# Minibinder for a helix-turn-helix DNA binding domain protein

Target sequence: MTAPNYRHARDIPDTVFLHAVFAGQRAMHGAAMRQDVTRLLGGLPADAPVPAAEVPGVPWKVVVAKFRRVAGRGLVDGCDCGCRGDWELTNKGRRILLIATILDTVVWCAQ

Starting binder: MRERELERKFRDVIEKATDPEERRLLKKALRAALKVLSNPGDYSPDRISFFERAINEALRVLSEDA

This is the structural model for those sequences.
Amino acid sequence: MTAPNYRHARDIPDTVFLHAVFAGQRAMHGAAMRQDVTRLLGGLPADAPVPAAEVPGVPWKVVVAKFRRVAGRGLVDGCDCGCRGDWELTNKGRRILLIATILDTVVWCAQ
Amino acid sequence: MRERELERKFRDVIEKATDPEERRLLKKALRAALKVLSNPGDYSPDRISFFERAINEALRVLSEDA
Repeated sequence: MTAPNYRHARDIPDTVFLHAVFAGQRAMHGAAMRQDVTRLLGGLPADAPVPAAEVPGVPWKVVVAKFRRVAGRGLVDGCDCGCRGDWELTNKGRRILLIATILDTVVWCAQ
Repeated sequence: MRERELERKFRDVIEKATDPEERRLLKKALRAALKVLSNPGDYSPDRISFFERAINEALRVLSEDA
């Protein structure tokens, strides 16, 4: 397994990012914090005792930019005010994630 | 036949989808799924079983949100 090295928001696949938001929402009773998503993108548990700024290969600025891009597409809703940022998948975000999961499952099956 | 039932579920979800991005991706997913199910012997049975369960669950959720 290769550690992530995200340099730009576009380097994080939508499926990977939306899965991380979904998982963060489950861990936090409905809203995903930016720090939890950052840990998940780095392969860590959402509640890992690792500061989000220290997650290797997942710069906080890149994660913020990705949230803004997917929010602009209507896939997530939330606020990036303060240090935590509370985000949720929208209905469209959940639907896109499910559809993208079908496509990823087909690719996985074909291996 | 599961292929025909899966195609019907896809088409029902596609018909109800109002967002162009969802509809385009759903059509792409349908084509990919039908390709796999038309040649099931080309794939691991365990992967086919997981594939079918995952898709059916996803389509069920998408249908309920419509």

All structures and effects below are model predictions, and none has been checked by experiment.

## The charged patch

Per the model, E21Y/E22I/A58M probably lowers affinity for the target. In the starting binder, helix 2 forms salt bridges from Glu21 to the target's Arg73 and Lys92, and from Glu22 to its Arg95. Ala58, in helix 3, lies against the target's Leu98 and Ile102. Losing the acids is a plausible cost, but the candidate has no reliable pose to show it.

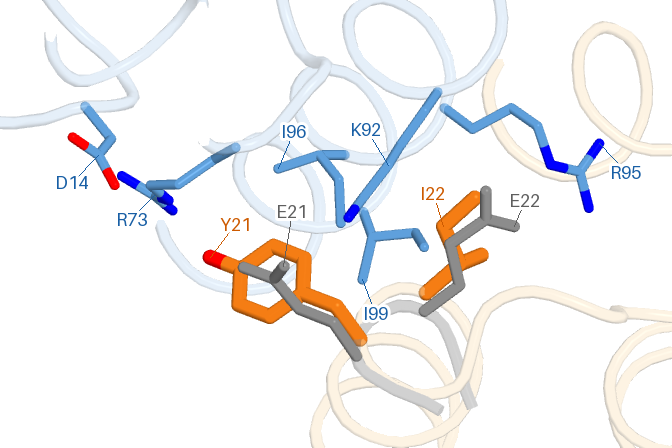
E21Y and E22I overlaid on the parent's pose near target Arg73, Lys92 and Arg95, with old side chains gray, new ones orange and target residues blue. Dashes in these pictures mark polar contacts in a single prediction; the discussion ignores those that don't recur across predictions.

If the binder is edited by D19E/F50L/L62F, it is predicted to bind less strongly. The replacements lengthen the loop acid that pairs with the target's Lys92, remove a ring from its Thr105 and Trp108, and add bulk beside its Arg95 and Leu98. The model cannot place this candidate confidently, so the cause stays open.

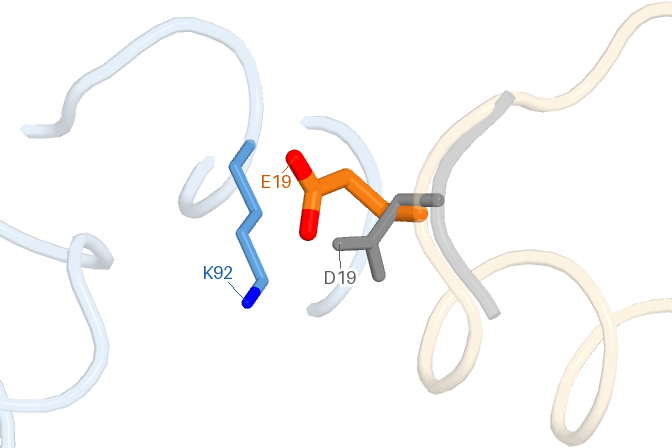
D19E overlaid on the parent's pose, beside target Lys92.

## The loop before helix 3 and the face of helix 2

Y43I/A66S is expected to improve binding. The binder's loop residue Tyr43 rests on the target's Cys109 and Ala110, while Ile43 rests on Cys109. Terminal residue 66 only grazes the target's Arg95 either way. A compact hydrophobic group may suit the end of the target's helix, though the contacts show no clear gain. This candidate becomes the parent.

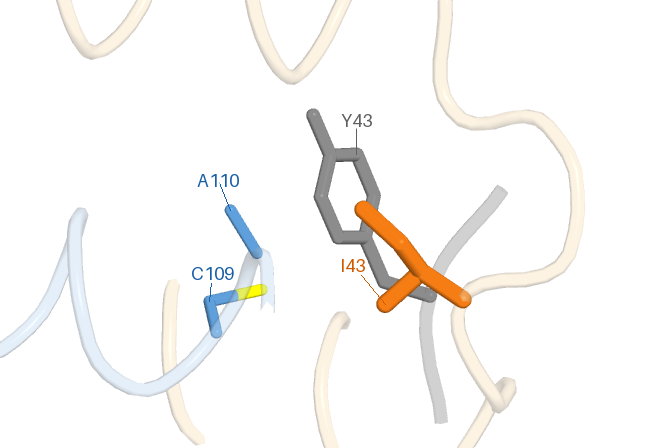
Y43I beside target Cys109 and Ala110.

Per the model, F10L/L25I probably lowers affinity sharply. In the parent, Phe10 of helix 1 just reaches the target's Ile102, and Leu25 of helix 2 leans on its Ile96. Both replacements stay hydrophobic, yet no dependable pose emerges, suggesting that shape matters at one or both sites.

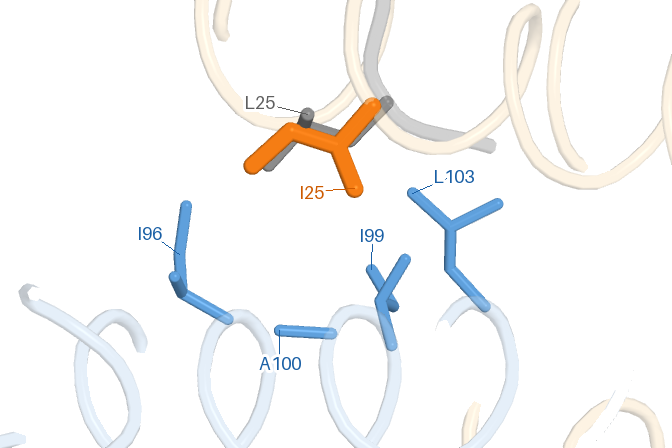
L25I among target Ile96, Ile99, Ala100 and Leu103.

With E21L/A32Y, the binder is predicted to hold the target less strongly. Leu21 meets the target's Asp14 and Ile96 but cannot form salt bridges. Tyr32, in helix 2, extends alanine's contact with the target's Val106 to Val107. The binder's Asp19 picks up the target's Arg73, while its Glu22 and Leu25 slip off Ile96. The new contacts apparently do not repay the losses.

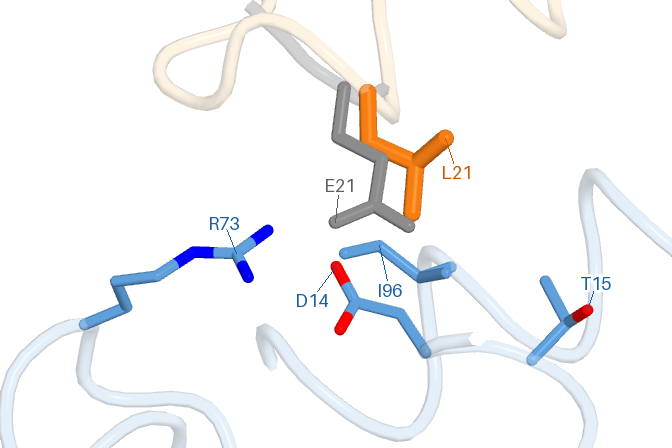
E21L near target Asp14, Arg73 and Ile96, with the old binder overlaid on the new pose.

## Around the target's Ile99 and Ile102

L26V/L62I is expected to weaken binding greatly. Both binder leucines touch the target's Ile99. Leu62 also lies against its Arg95 and Leu98, with a backbone hydrogen bond to Arg95. Valine and isoleucine branch close to the backbone and suit helices less well, which may matter, but there is no trustworthy pose to inspect.

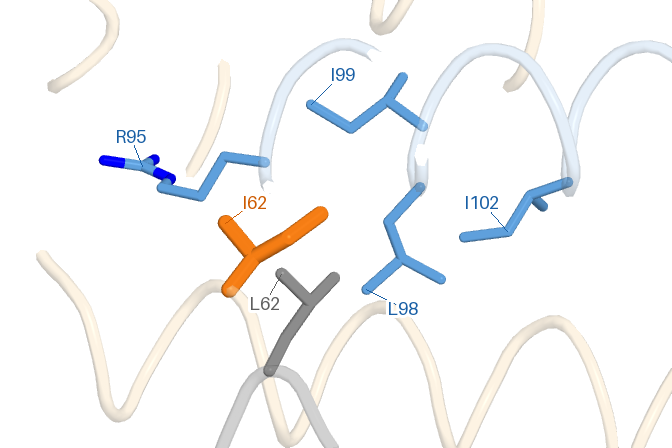
L62I among target Arg95, Leu98, Ile99 and Ile102.

Per the model, E22S/L62F probably causes a large drop in affinity. Serine lacks the charge and reach with which the binder's Glu22 pairs with the target's Arg95 and covers its Ile96 and Ile99. Phe62 again puts a ring where leucine fitted. The pose is uncertain, and either replacement could be responsible.

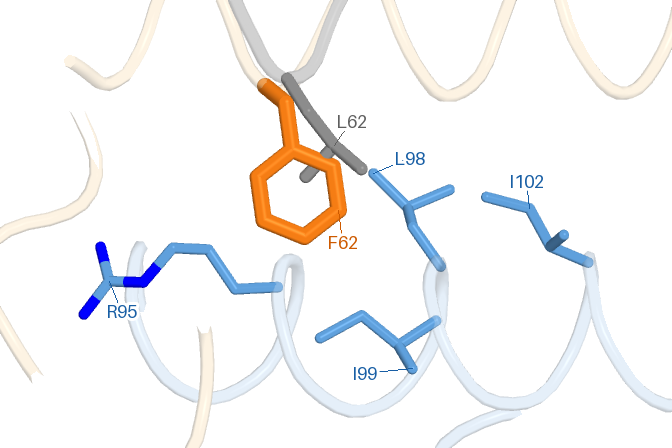
L62F among target Arg95, Leu98, Ile99 and Ile102.

If the binder is edited by E52M/I55T, it is predicted to bind more strongly. Both sites are in helix 3. Residue 52 has no lasting target contact before or after, and Thr55 touches the target's Ile102 more lightly than isoleucine did. The contacts do not explain the gain. This candidate is the new parent.

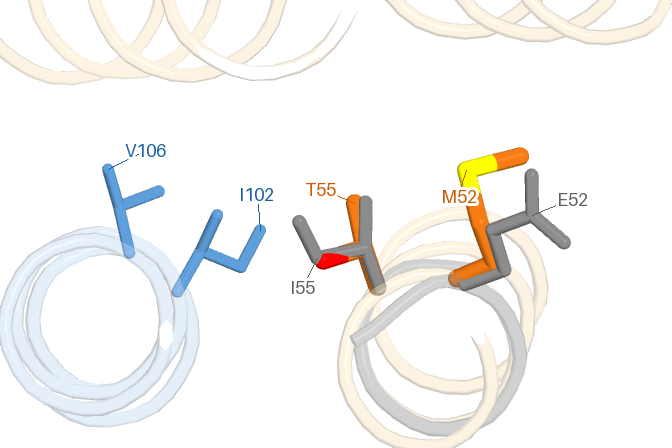
I55T and E52M, shown with target Ile102 and Val106.

## The two ends of the interface

E21L/R47L is expected to weaken binding substantially. Leu21 removes a like charge near the target's Asp14 but gives up the salt bridges to its Arg73 and Lys92, although the binder's Asp19 again reaches Arg73. In helix 3, Leu47 keeps arginine's contact with the target's Trp108 and Cys109 but cannot hydrogen-bond to the backbone of Trp108 and Gln111. Losing polar anchors at both ends probably accounts for the drop.

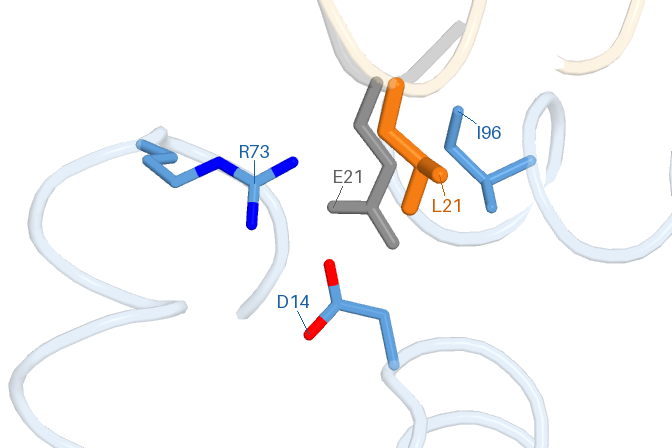
E21L near target Asp14, Arg73 and Ile96, with the old binder overlaid on the new pose.

Per the model, E22Q/V36F probably reduces affinity. Gln22 keeps the packing but trades the salt bridge with the target's Arg95 for a hydrogen bond. Phe36, in helix 2, covers the target's Val106, Cys109 and Ala110, which valine hardly reached. Meanwhile the binder's Ile43 loses Cys109 and Ala110, and its Arg47 no longer lies against Trp108, so the ring may simply displace its neighbours.

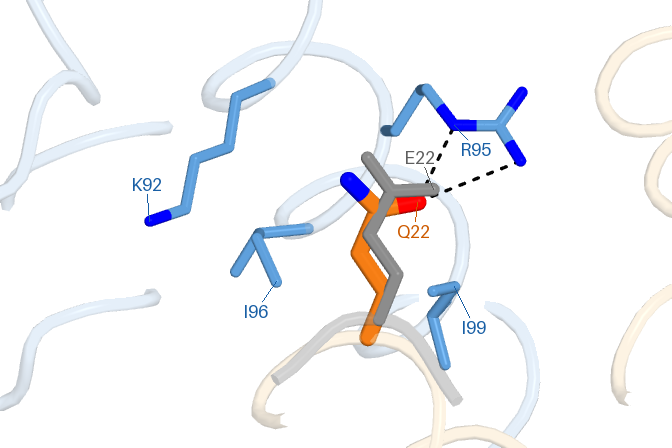
E22Q among target Lys92, Arg95, Ile96 and Ile99.

Given A32R/I43Y/F50I, the binder is predicted to bind less strongly. Arg32 reaches only the target's Val106, as alanine did, and finds no partner for its charge. The restored Tyr43 touches the target's Ala110 but misses Cys109, and Ile50 keeps its Trp108 but loses Thr105. Thinner coverage of this end of the target's helix is a likely cause.

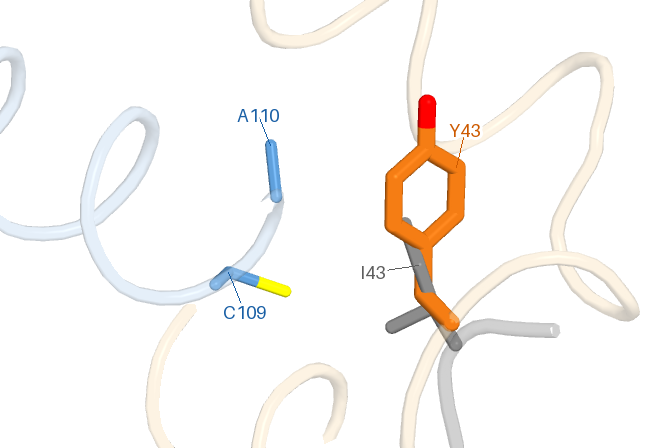
I43Y beside target Cys109 and Ala110.

## Along helix 3

A33S/A54M/D65T is expected to improve binding. Ala54 scarcely reached the target's Thr105, whereas the long, flexible Met54 lies across its Thr101, Ile102 and Thr105. Thr65 exchanges aspartate's salt bridge with the target's Arg95 for a hydrogen bond, and adds a backbone hydrogen bond to its Asn91. Ser33, in helix 2, makes only glancing contact. The added packing and hydrogen bonds may both help, and the candidate is carried forward as the parent.

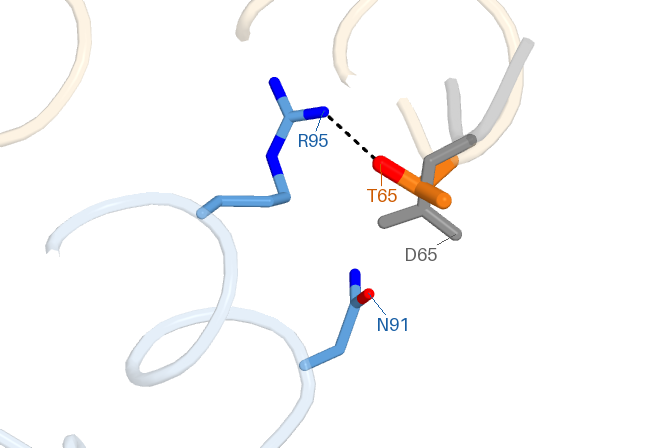
D65T beside target Asn91 and Arg95.

Per the model, E21R/F51Y probably lowers affinity. Arg21 loses the salt bridges and puts a positive charge near the target's Arg73. Tyr51 keeps phenylalanine's contacts with the target's Thr105, Val106 and Cys109. Charge reversal is the likelier cause, though a cost from the added hydroxyl cannot be excluded.

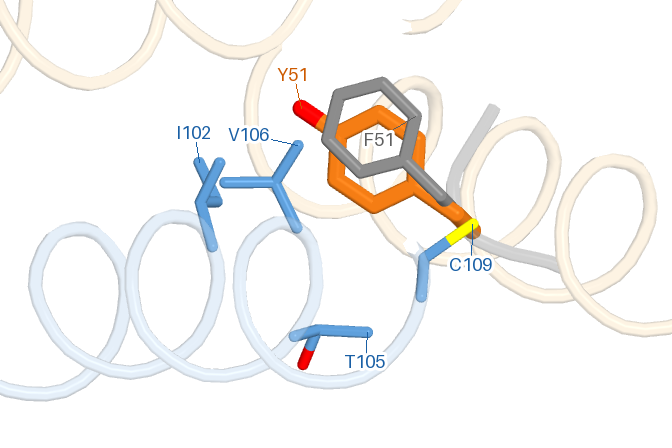
F51Y among target Ile102, Thr105, Val106 and Cys109.

## The hydrophobic centre and its rim

If the binder is edited by A17E/L26W, it is predicted to bind far less strongly. Glu17, in a loop, gains a salt bridge to the target's Arg95, and Trp26 reaches beyond its Ile99 to Ile102. However, the binder's Phe10 and Thr55 lose Ile102, and its Glu22 loses Ile99. The large ring seems to crowd out existing packing.

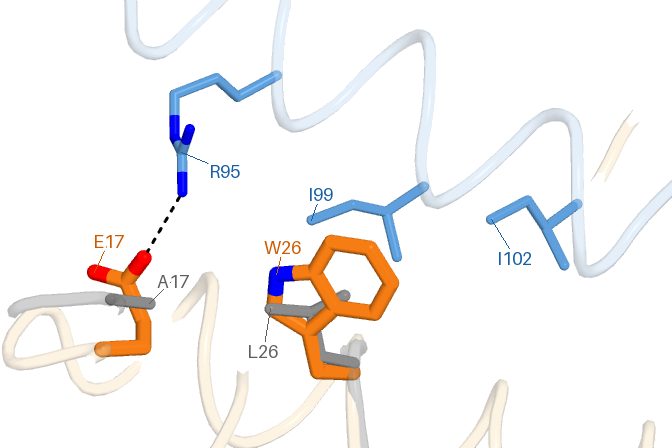
L26W and A17E near target Arg95, Ile99 and Ile102.

L26W/T55W is expected to weaken binding greatly. Trp26 again spans the target's Ile99 and Ile102, and Trp55 takes over threonine's contact with Ile102. Once more the binder's Phe10 comes off Ile102 and its Glu22 off Ile99. The repeated pattern suggests that tryptophan is too large for position 26.

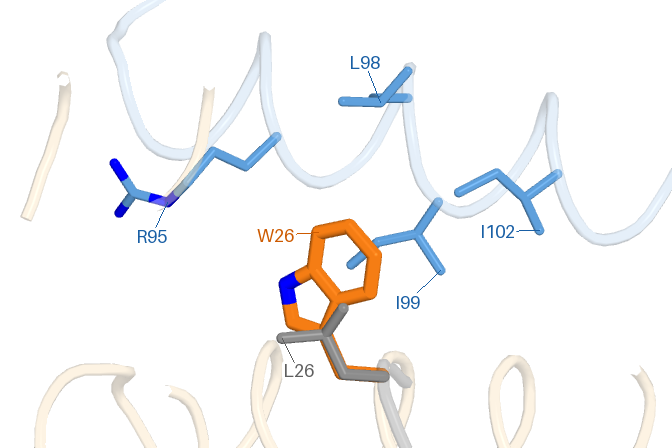
L26W among target Arg95, Leu98, Ile99 and Ile102.

Per the model, S33T/N56G/S66A probably leaves affinity about the same, and the parent is kept. Thr33 only brushes the target's Val106, residue 56 of helix 3 has no persistent contact, and residue 66 still skims the target's Arg95. The binder's Phe10 loses the target's Ile102 here too, so that loss alone seems unlikely to explain the tryptophan results.

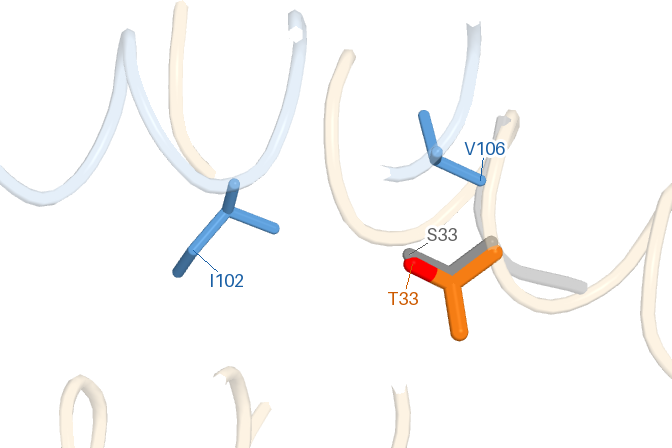
S33T near target Ile102 and Val106.

With F10Y/D19L/F50W, the binder is predicted to bind much less strongly. Tyr10 hardly meets the target's Ile102, Leu19 touches its Lys92 without a salt bridge, and Trp50 keeps its Trp108 but loses Thr105. The binder's Glu21 also stops resting on Lys92, and its Thr65 loses the hydrogen bond to Asn91. These losses probably add up.

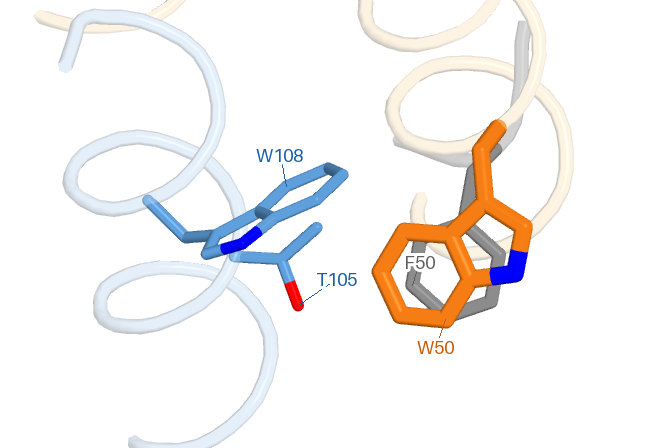
F50W beside target Thr105 and Trp108.

## The resulting binder

The best design carries A33S/Y43I/E52M/A54M/I55T/D65T/A66S. It has a confidently modelled interface and is predicted to bind far better than the starting binder.

Final sequence: MRERELERKFRDVIEKATDPEERRLLKKALRASLKVLSNPGDISPDRISFFMRMTNEALRVLSETS

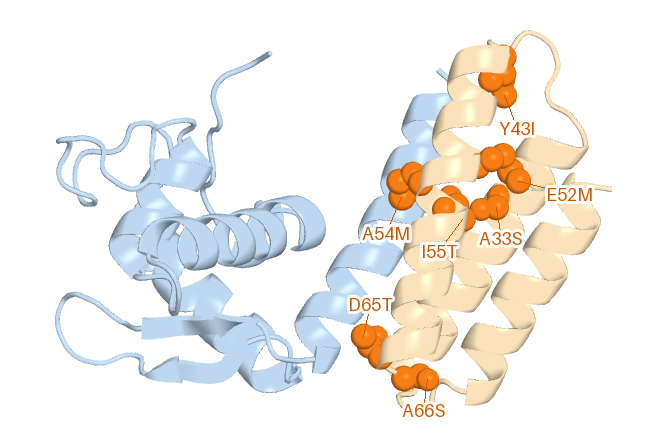
The final complex, with the target pale blue, the binder pale orange and side chains that differ from the start as orange spheres.

## What the target wants

The predictions favor acids at binder positions 19, 21 and 22, facing the target's Arg73, Lys92 and Arg95. Nearby, Thr65 offers hydrogen bonds to the target's Asn91 and Arg95. At the opposite end, they favor Arg47, which can bond to the backbone where the target's helix finishes.

Between these anchors, the target's helix presents a largely hydrophobic face. The modelled binder covers it with leucines at 25, 26 and 62, methionine at 54, phenylalanines at 50 and 51, and isoleucine at 43, leaving small residues at 32, 55 and 58.

The predictions argue against neutralizing or reversing the acids, putting tryptophan at 26, or replacing Phe50 or Leu62. Added bulk looks useful where it reaches uncovered surface, as at 54, and costly where it displaces neighbours. Because every candidate combines replacements, these preferences for single positions remain inferences.